The starting design is a 94-residue minibinder that rests its third and fourth helices against dihydropteridine reductase from Amoebozoa. All structures and effects on binding described here are computed predictions, not measurements.

Target sequence: MSKNVLVFGGSGSLGSAIVNLFKTKGWNTISVDFRDNTNATQSVSITSSNESEVKRVLSVLGSTKVDSIICAAGGWVGGSIVADDYFQSVQKMLDFNLSSAVATAFLAGKLLNTGGVVVLTGAKSATVPTAGMIGYGISKAATHHLIKSLAETPELSGSSSLGILPVTLDTPSNRQYMPGPYDDWTPLEEVADKLFQWSNDSATRPTNGSLVVVETKKNVTTYSTI

Starting design: GSFVEELREFLLSEVKNQSEDFKRKFRKKLNKFLKEVDEHLKKGGSVDNDKEFIRLRKKFFEEAYEDMEEDGLDPVLVFLNFKSFVQEWIKRNR

The binder's third helix follows the target from Arg175 to Asp184 and also reaches Lys217. Its fourth helix lies across target Trp76, the loop that follows it, Gly132 and Met133, and also meets Met178 and Pro179.

The first variant has tyrosine in place of Phe61, a third-helix residue that rests on target Pro179. Introduced into the binder, this change gives a predicted affinity that is severely compromised. The variant has no reliable placement on the target, so its contacts cannot be read. The added hydroxyl may be hard to accommodate where a nonpolar ring meets proline.

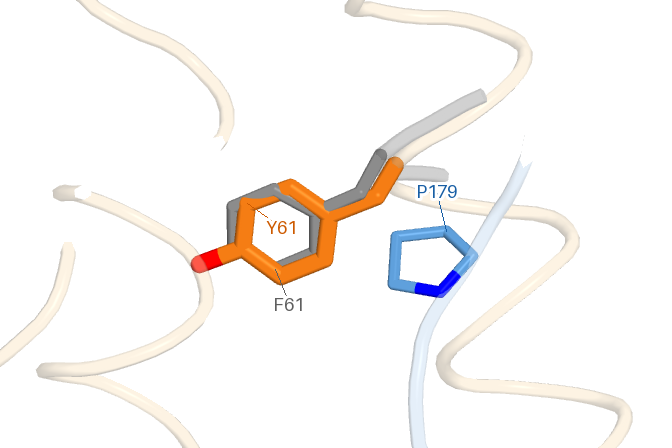
Tyrosine (orange) in place of binder Phe61 (gray), with target Pro179 in blue. Here and below, any dashes link polar atoms that lie close in one sampled model; the text counts only contacts that most of the models share.

Proline in place of Phe79 alters a fourth-helix residue that lies against target Met178 and Pro179. The computed binding call is a large loss, and no dependable bound arrangement emerges. Proline removes the aromatic ring and tends to disrupt helices, and either effect could contribute.

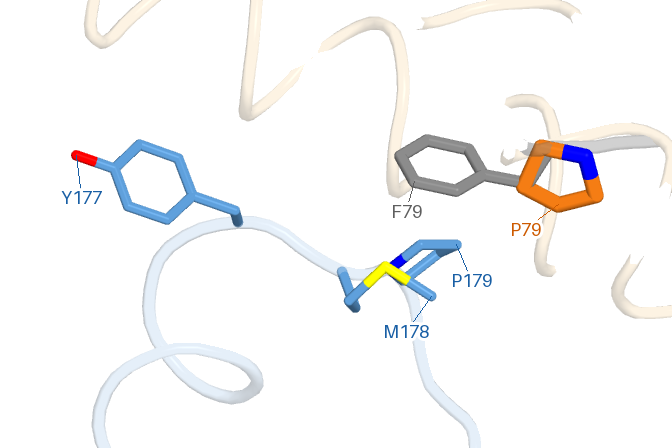
Proline in place of binder Phe79, overlaid on the earlier design's pose, with target Tyr177, Met178 and Pro179.

Lysine in place of Tyr65 replaces a third-helix side chain that contacts target Pro181 and Asp184 and hydrogen-bonds to the latter. For this variant, predicted binding persists essentially unchanged, and tyrosine is retained. The lysine forms a salt bridge with Asp184 but sits near the positive charge of target Lys217. The new attraction may be offset by that repulsion and the lost ring contacts.

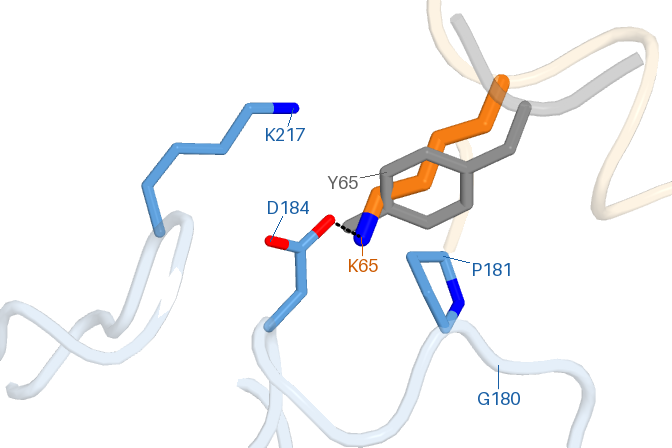
Lysine in place of binder Tyr65, with target Gly180, Pro181, Asp184 and Lys217.

Methionine in place of Val76 lengthens a fourth-helix side chain that only grazes target Val167 and Thr168. This binder is predicted to be looser than the best design so far. Its position on the target is uncertain, so a shortage of room for the longer chain is only a possible explanation.

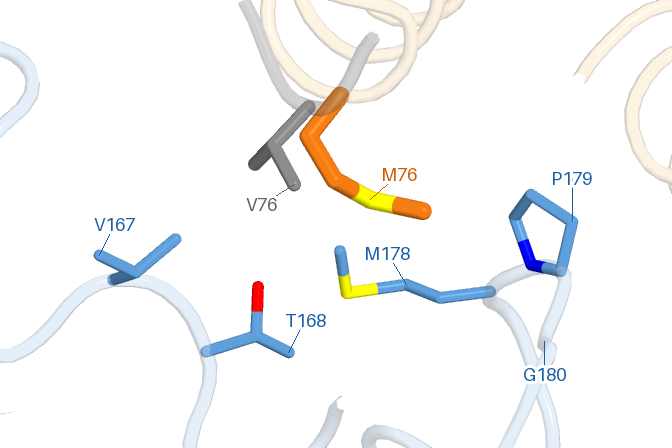
Methionine in place of binder Val76, with target Val167, Thr168, Met178, Pro179 and Gly180.

Leucine in place of Lys83 removes a charge from the fourth helix, where the lysine leans on target Trp76. Introduced into the binder, it gives a predicted affinity that is greatly improved, and the change is carried forward. Leucine meets the same tryptophan, while binder Ser84 loses its contact with target Gly78. A nonpolar side chain probably suits the indole ring better and avoids the cost of partly shielding a charge from water.

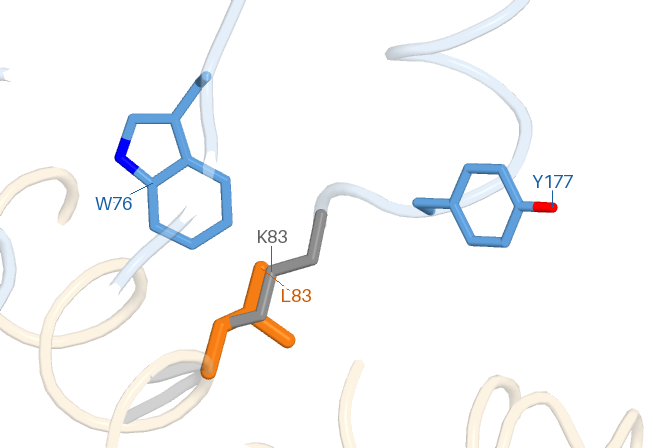
Leucine in place of binder Lys83, with target Trp76 and Tyr177.

Tyrosine in place of Arg57 changes a third-helix residue that hydrogen-bonds to the backbone of target Tyr177. The computed call is a gain, and Tyr57 joins Leu83 in the best design so far. Tyrosine also bonds to that backbone, so the contacts alone do not explain the difference. A stiffer, neutral side chain may make the bond at lower cost.

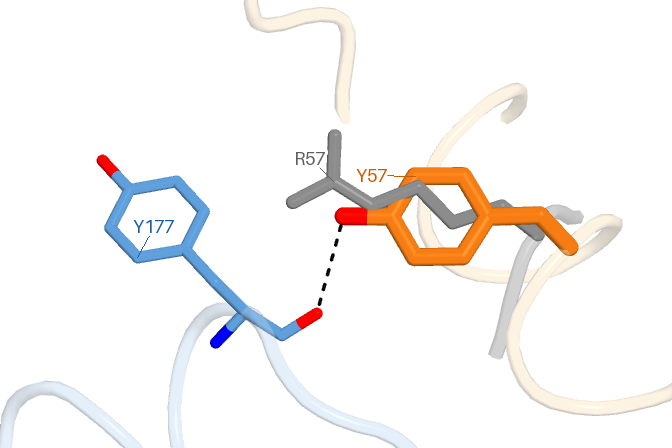
Tyrosine in place of binder Arg57, with target Tyr177.

Glutamate in place of Leu12 puts a charge in the first helix, at a position with no stable contact with the target. Modelled binding stays about the same, and the change is set aside. The glutamate does not engage the target either, which probably accounts for the result.

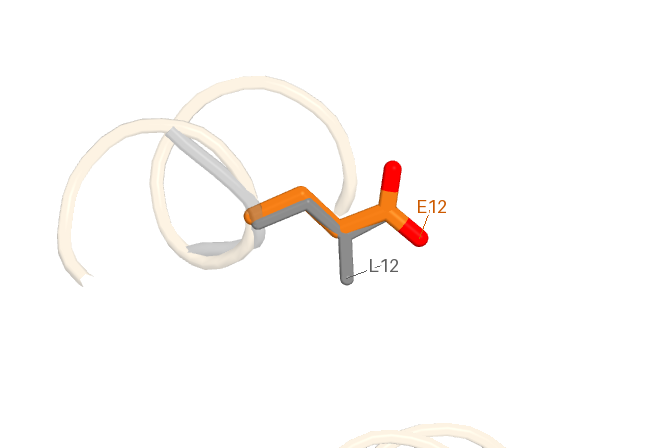
Glutamate in place of binder Leu12, with no target residue near enough to show.

Aspartate in place of Asn31 alters a second-helix residue that has no regular partner on the target. The variant is predicted to be on par with the best design so far and is not kept. Aspartate likewise stays out of the interface, where its charge would be more likely to matter.

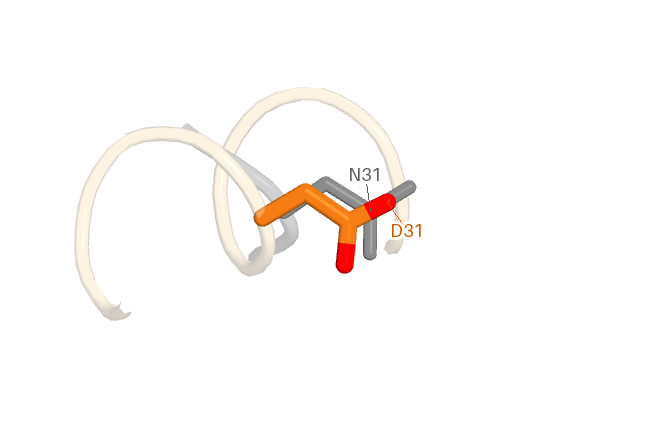
Aspartate in place of binder Asn31, with no target residue within drawing range.

Aspartate in place of Asn49 makes the same exchange in a binder loop, where the asparagine hydrogen-bonds to target Tyr177. It gives a predicted affinity that is conserved, and asparagine stays. Aspartate maintains the hydrogen bond and also presses against Tyr177. These similarly sized polar groups seem to serve about equally well.

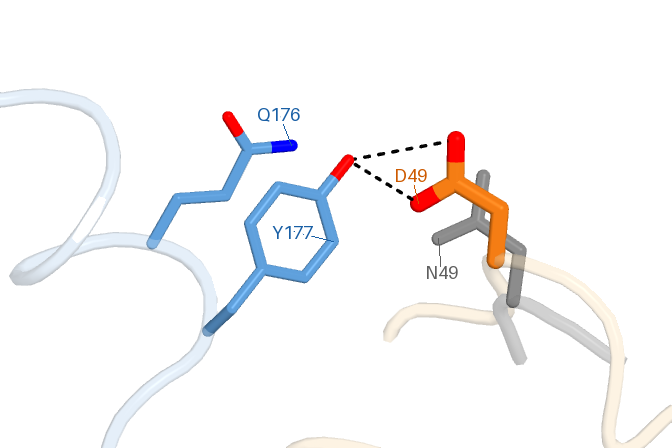
Aspartate in place of binder Asn49, with target Gln176 and Tyr177.

Methionine in place of Gly1 adds a side chain at the binder's amino terminus, which makes no lasting contact with the target. The computed call is no appreciable change, and glycine remains. Methionine finds no steady partner, so its nonpolar surface presumably goes unused.

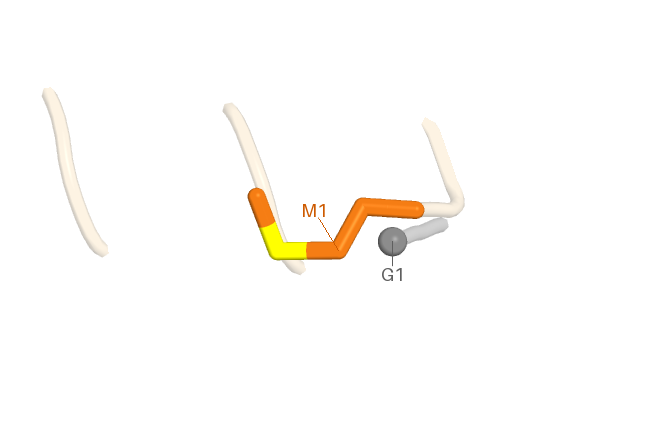
Methionine in place of binder Gly1, with no target residue close enough to appear.

Proline in place of Lys51 changes a residue early in the third helix that does not consistently touch the target. For this variant, binding is expected to remain much as it was, and the change is not adopted. Proline also makes no stable contact. It is often tolerated near the start of a helix, which may apply here.

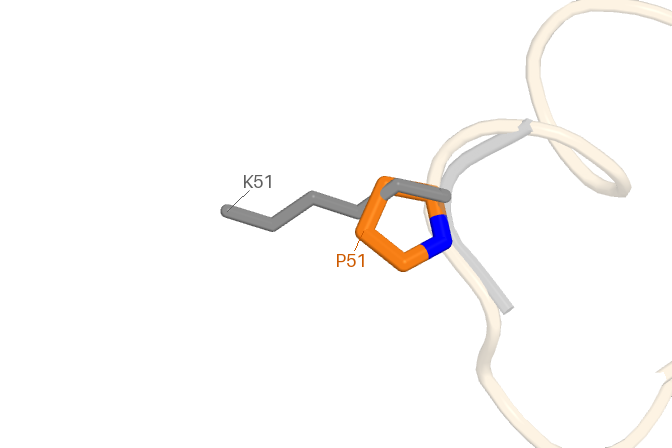
Proline in place of binder Lys51, with no target residue nearby to draw.

Leucine in place of Phe79 puts an aliphatic side chain where the ring meets target Met178 and Pro179. This binder is predicted to be much looser than the best design so far. Leucine still touches the same residues and is well suited to helices. Taken with the proline variant, this suggests that the position depends on the size or flat face of phenylalanine.

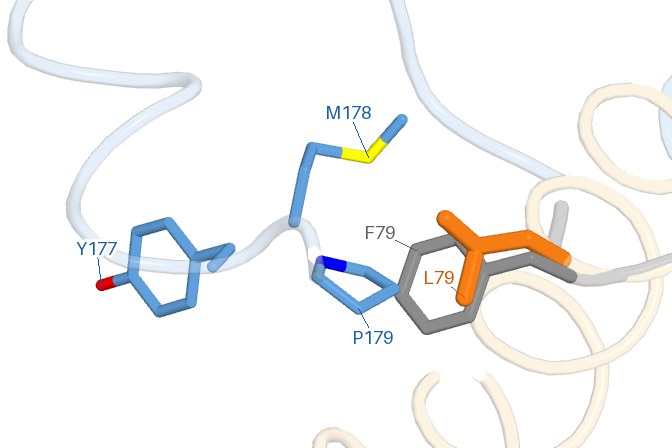
Leucine in place of binder Phe79, with target Tyr177, Met178 and Pro179.

Leucine in place of Ser84 replaces a small fourth-helix residue that hydrogen-bonds to the backbones of target Gly79 and Gly132. Introduced into the binder, it gives a predicted affinity that is sharply reduced. Leucine contacts target Trp76, Gly78 and Gly132, but the serine's hydrogen bonds are gone. Binder Lys58 trades its bond to the backbone of target Gln176 for one to Tyr182 and comes away from Tyr177. Binder Glu88 loses its bond to the backbone of target Ser80 and approaches the like charges of Asp84 and Asp85. The extra bulk probably shifts the binder on the target.

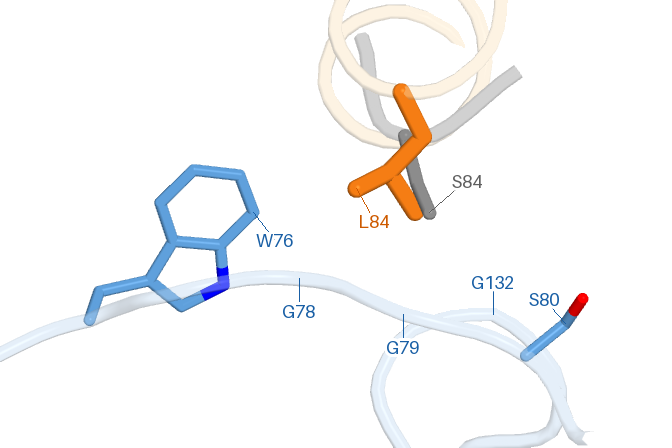
Leucine in place of binder Ser84, with target Trp76, Gly78, Gly79, Ser80 and Gly132.

Tyrosine in place of Val76 introduces a ring where valine now lightly brushes target Val167, Thr168 and Met178. The computed call is a large loss. Tyrosine settles against Met178 but has no steady contact with Val167 or Thr168. Because methionine is also unfavorable here, the space probably suits only a compact side chain.

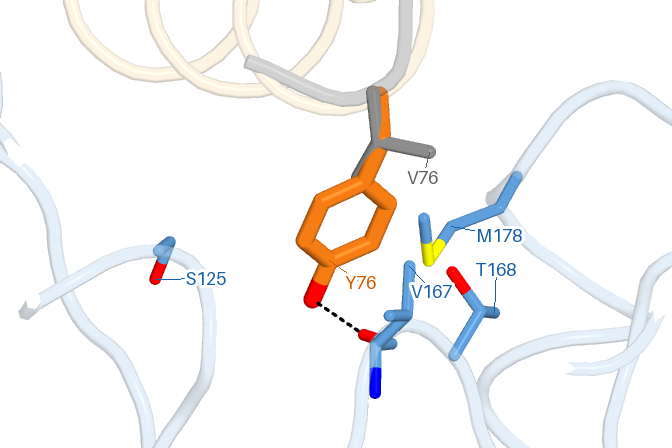
Tyrosine in place of binder Val76, with target Ser125, Val167, Thr168 and Met178.

Valine in place of Leu83 shortens the side chain that rests on target Trp76. For this variant, predicted binding deteriorates, and leucine is kept. Valine still reaches the tryptophan but may cover less of it, and its branching next to the backbone is less favorable in a helix. Nonpolar character alone apparently does not account for leucine's advantage.

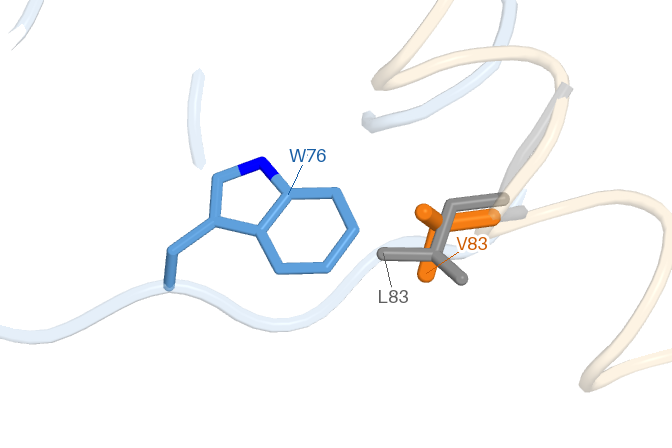
Valine in place of binder Leu83, with target Trp76.

The best design overall carries tyrosine in place of Arg57 and leucine in place of Lys83. It is predicted to bind far better than the starting design, and its interface is modelled with confidence.

Final design: GSFVEELREFLLSEVKNQSEDFKRKFRKKLNKFLKEVDEHLKKGGSVDNDKEFIRLYKKFFEEAYEDMEEDGLDPVLVFLNFLSFVQEWIKRNR

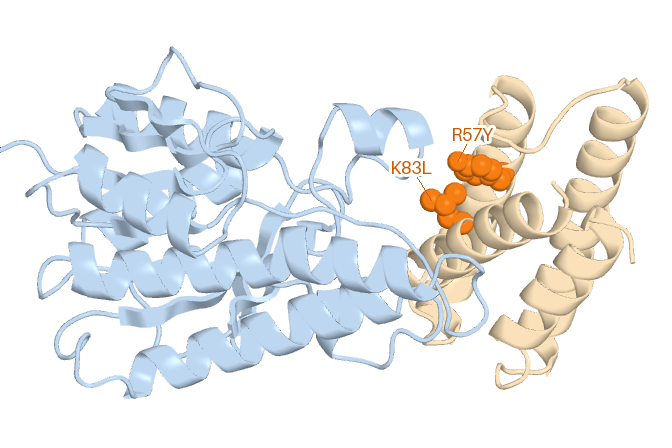
The final complex, with the target in pale blue, the binder in pale orange and the changed side chains, Tyr57 and Leu83, as orange spheres.

The predictions favor a binder that covers target Trp76 and the stretch from Tyr177 to Pro179 with closely fitted, largely nonpolar side chains. At the tryptophan, binder Leu80 works alongside position 83, where leucine is preferred to lysine or valine. Along the other stretch, the preferences are phenylalanine at binder positions 61 and 79, and tyrosine over arginine at 57 for bonding to the target backbone. Binder position 84 favors a small hydrogen-bonding serine, and position 76 a compact valine. Binder Lys58, Glu62, Glu69, Glu88 and Lys91 supply further polar contacts, although no variant tests them.

The predictions argue against added bulk at binder positions 76 and 84, a hydroxyl on the ring at 61, and loss of the ring at 79. The changes tried away from the interface make little predicted difference.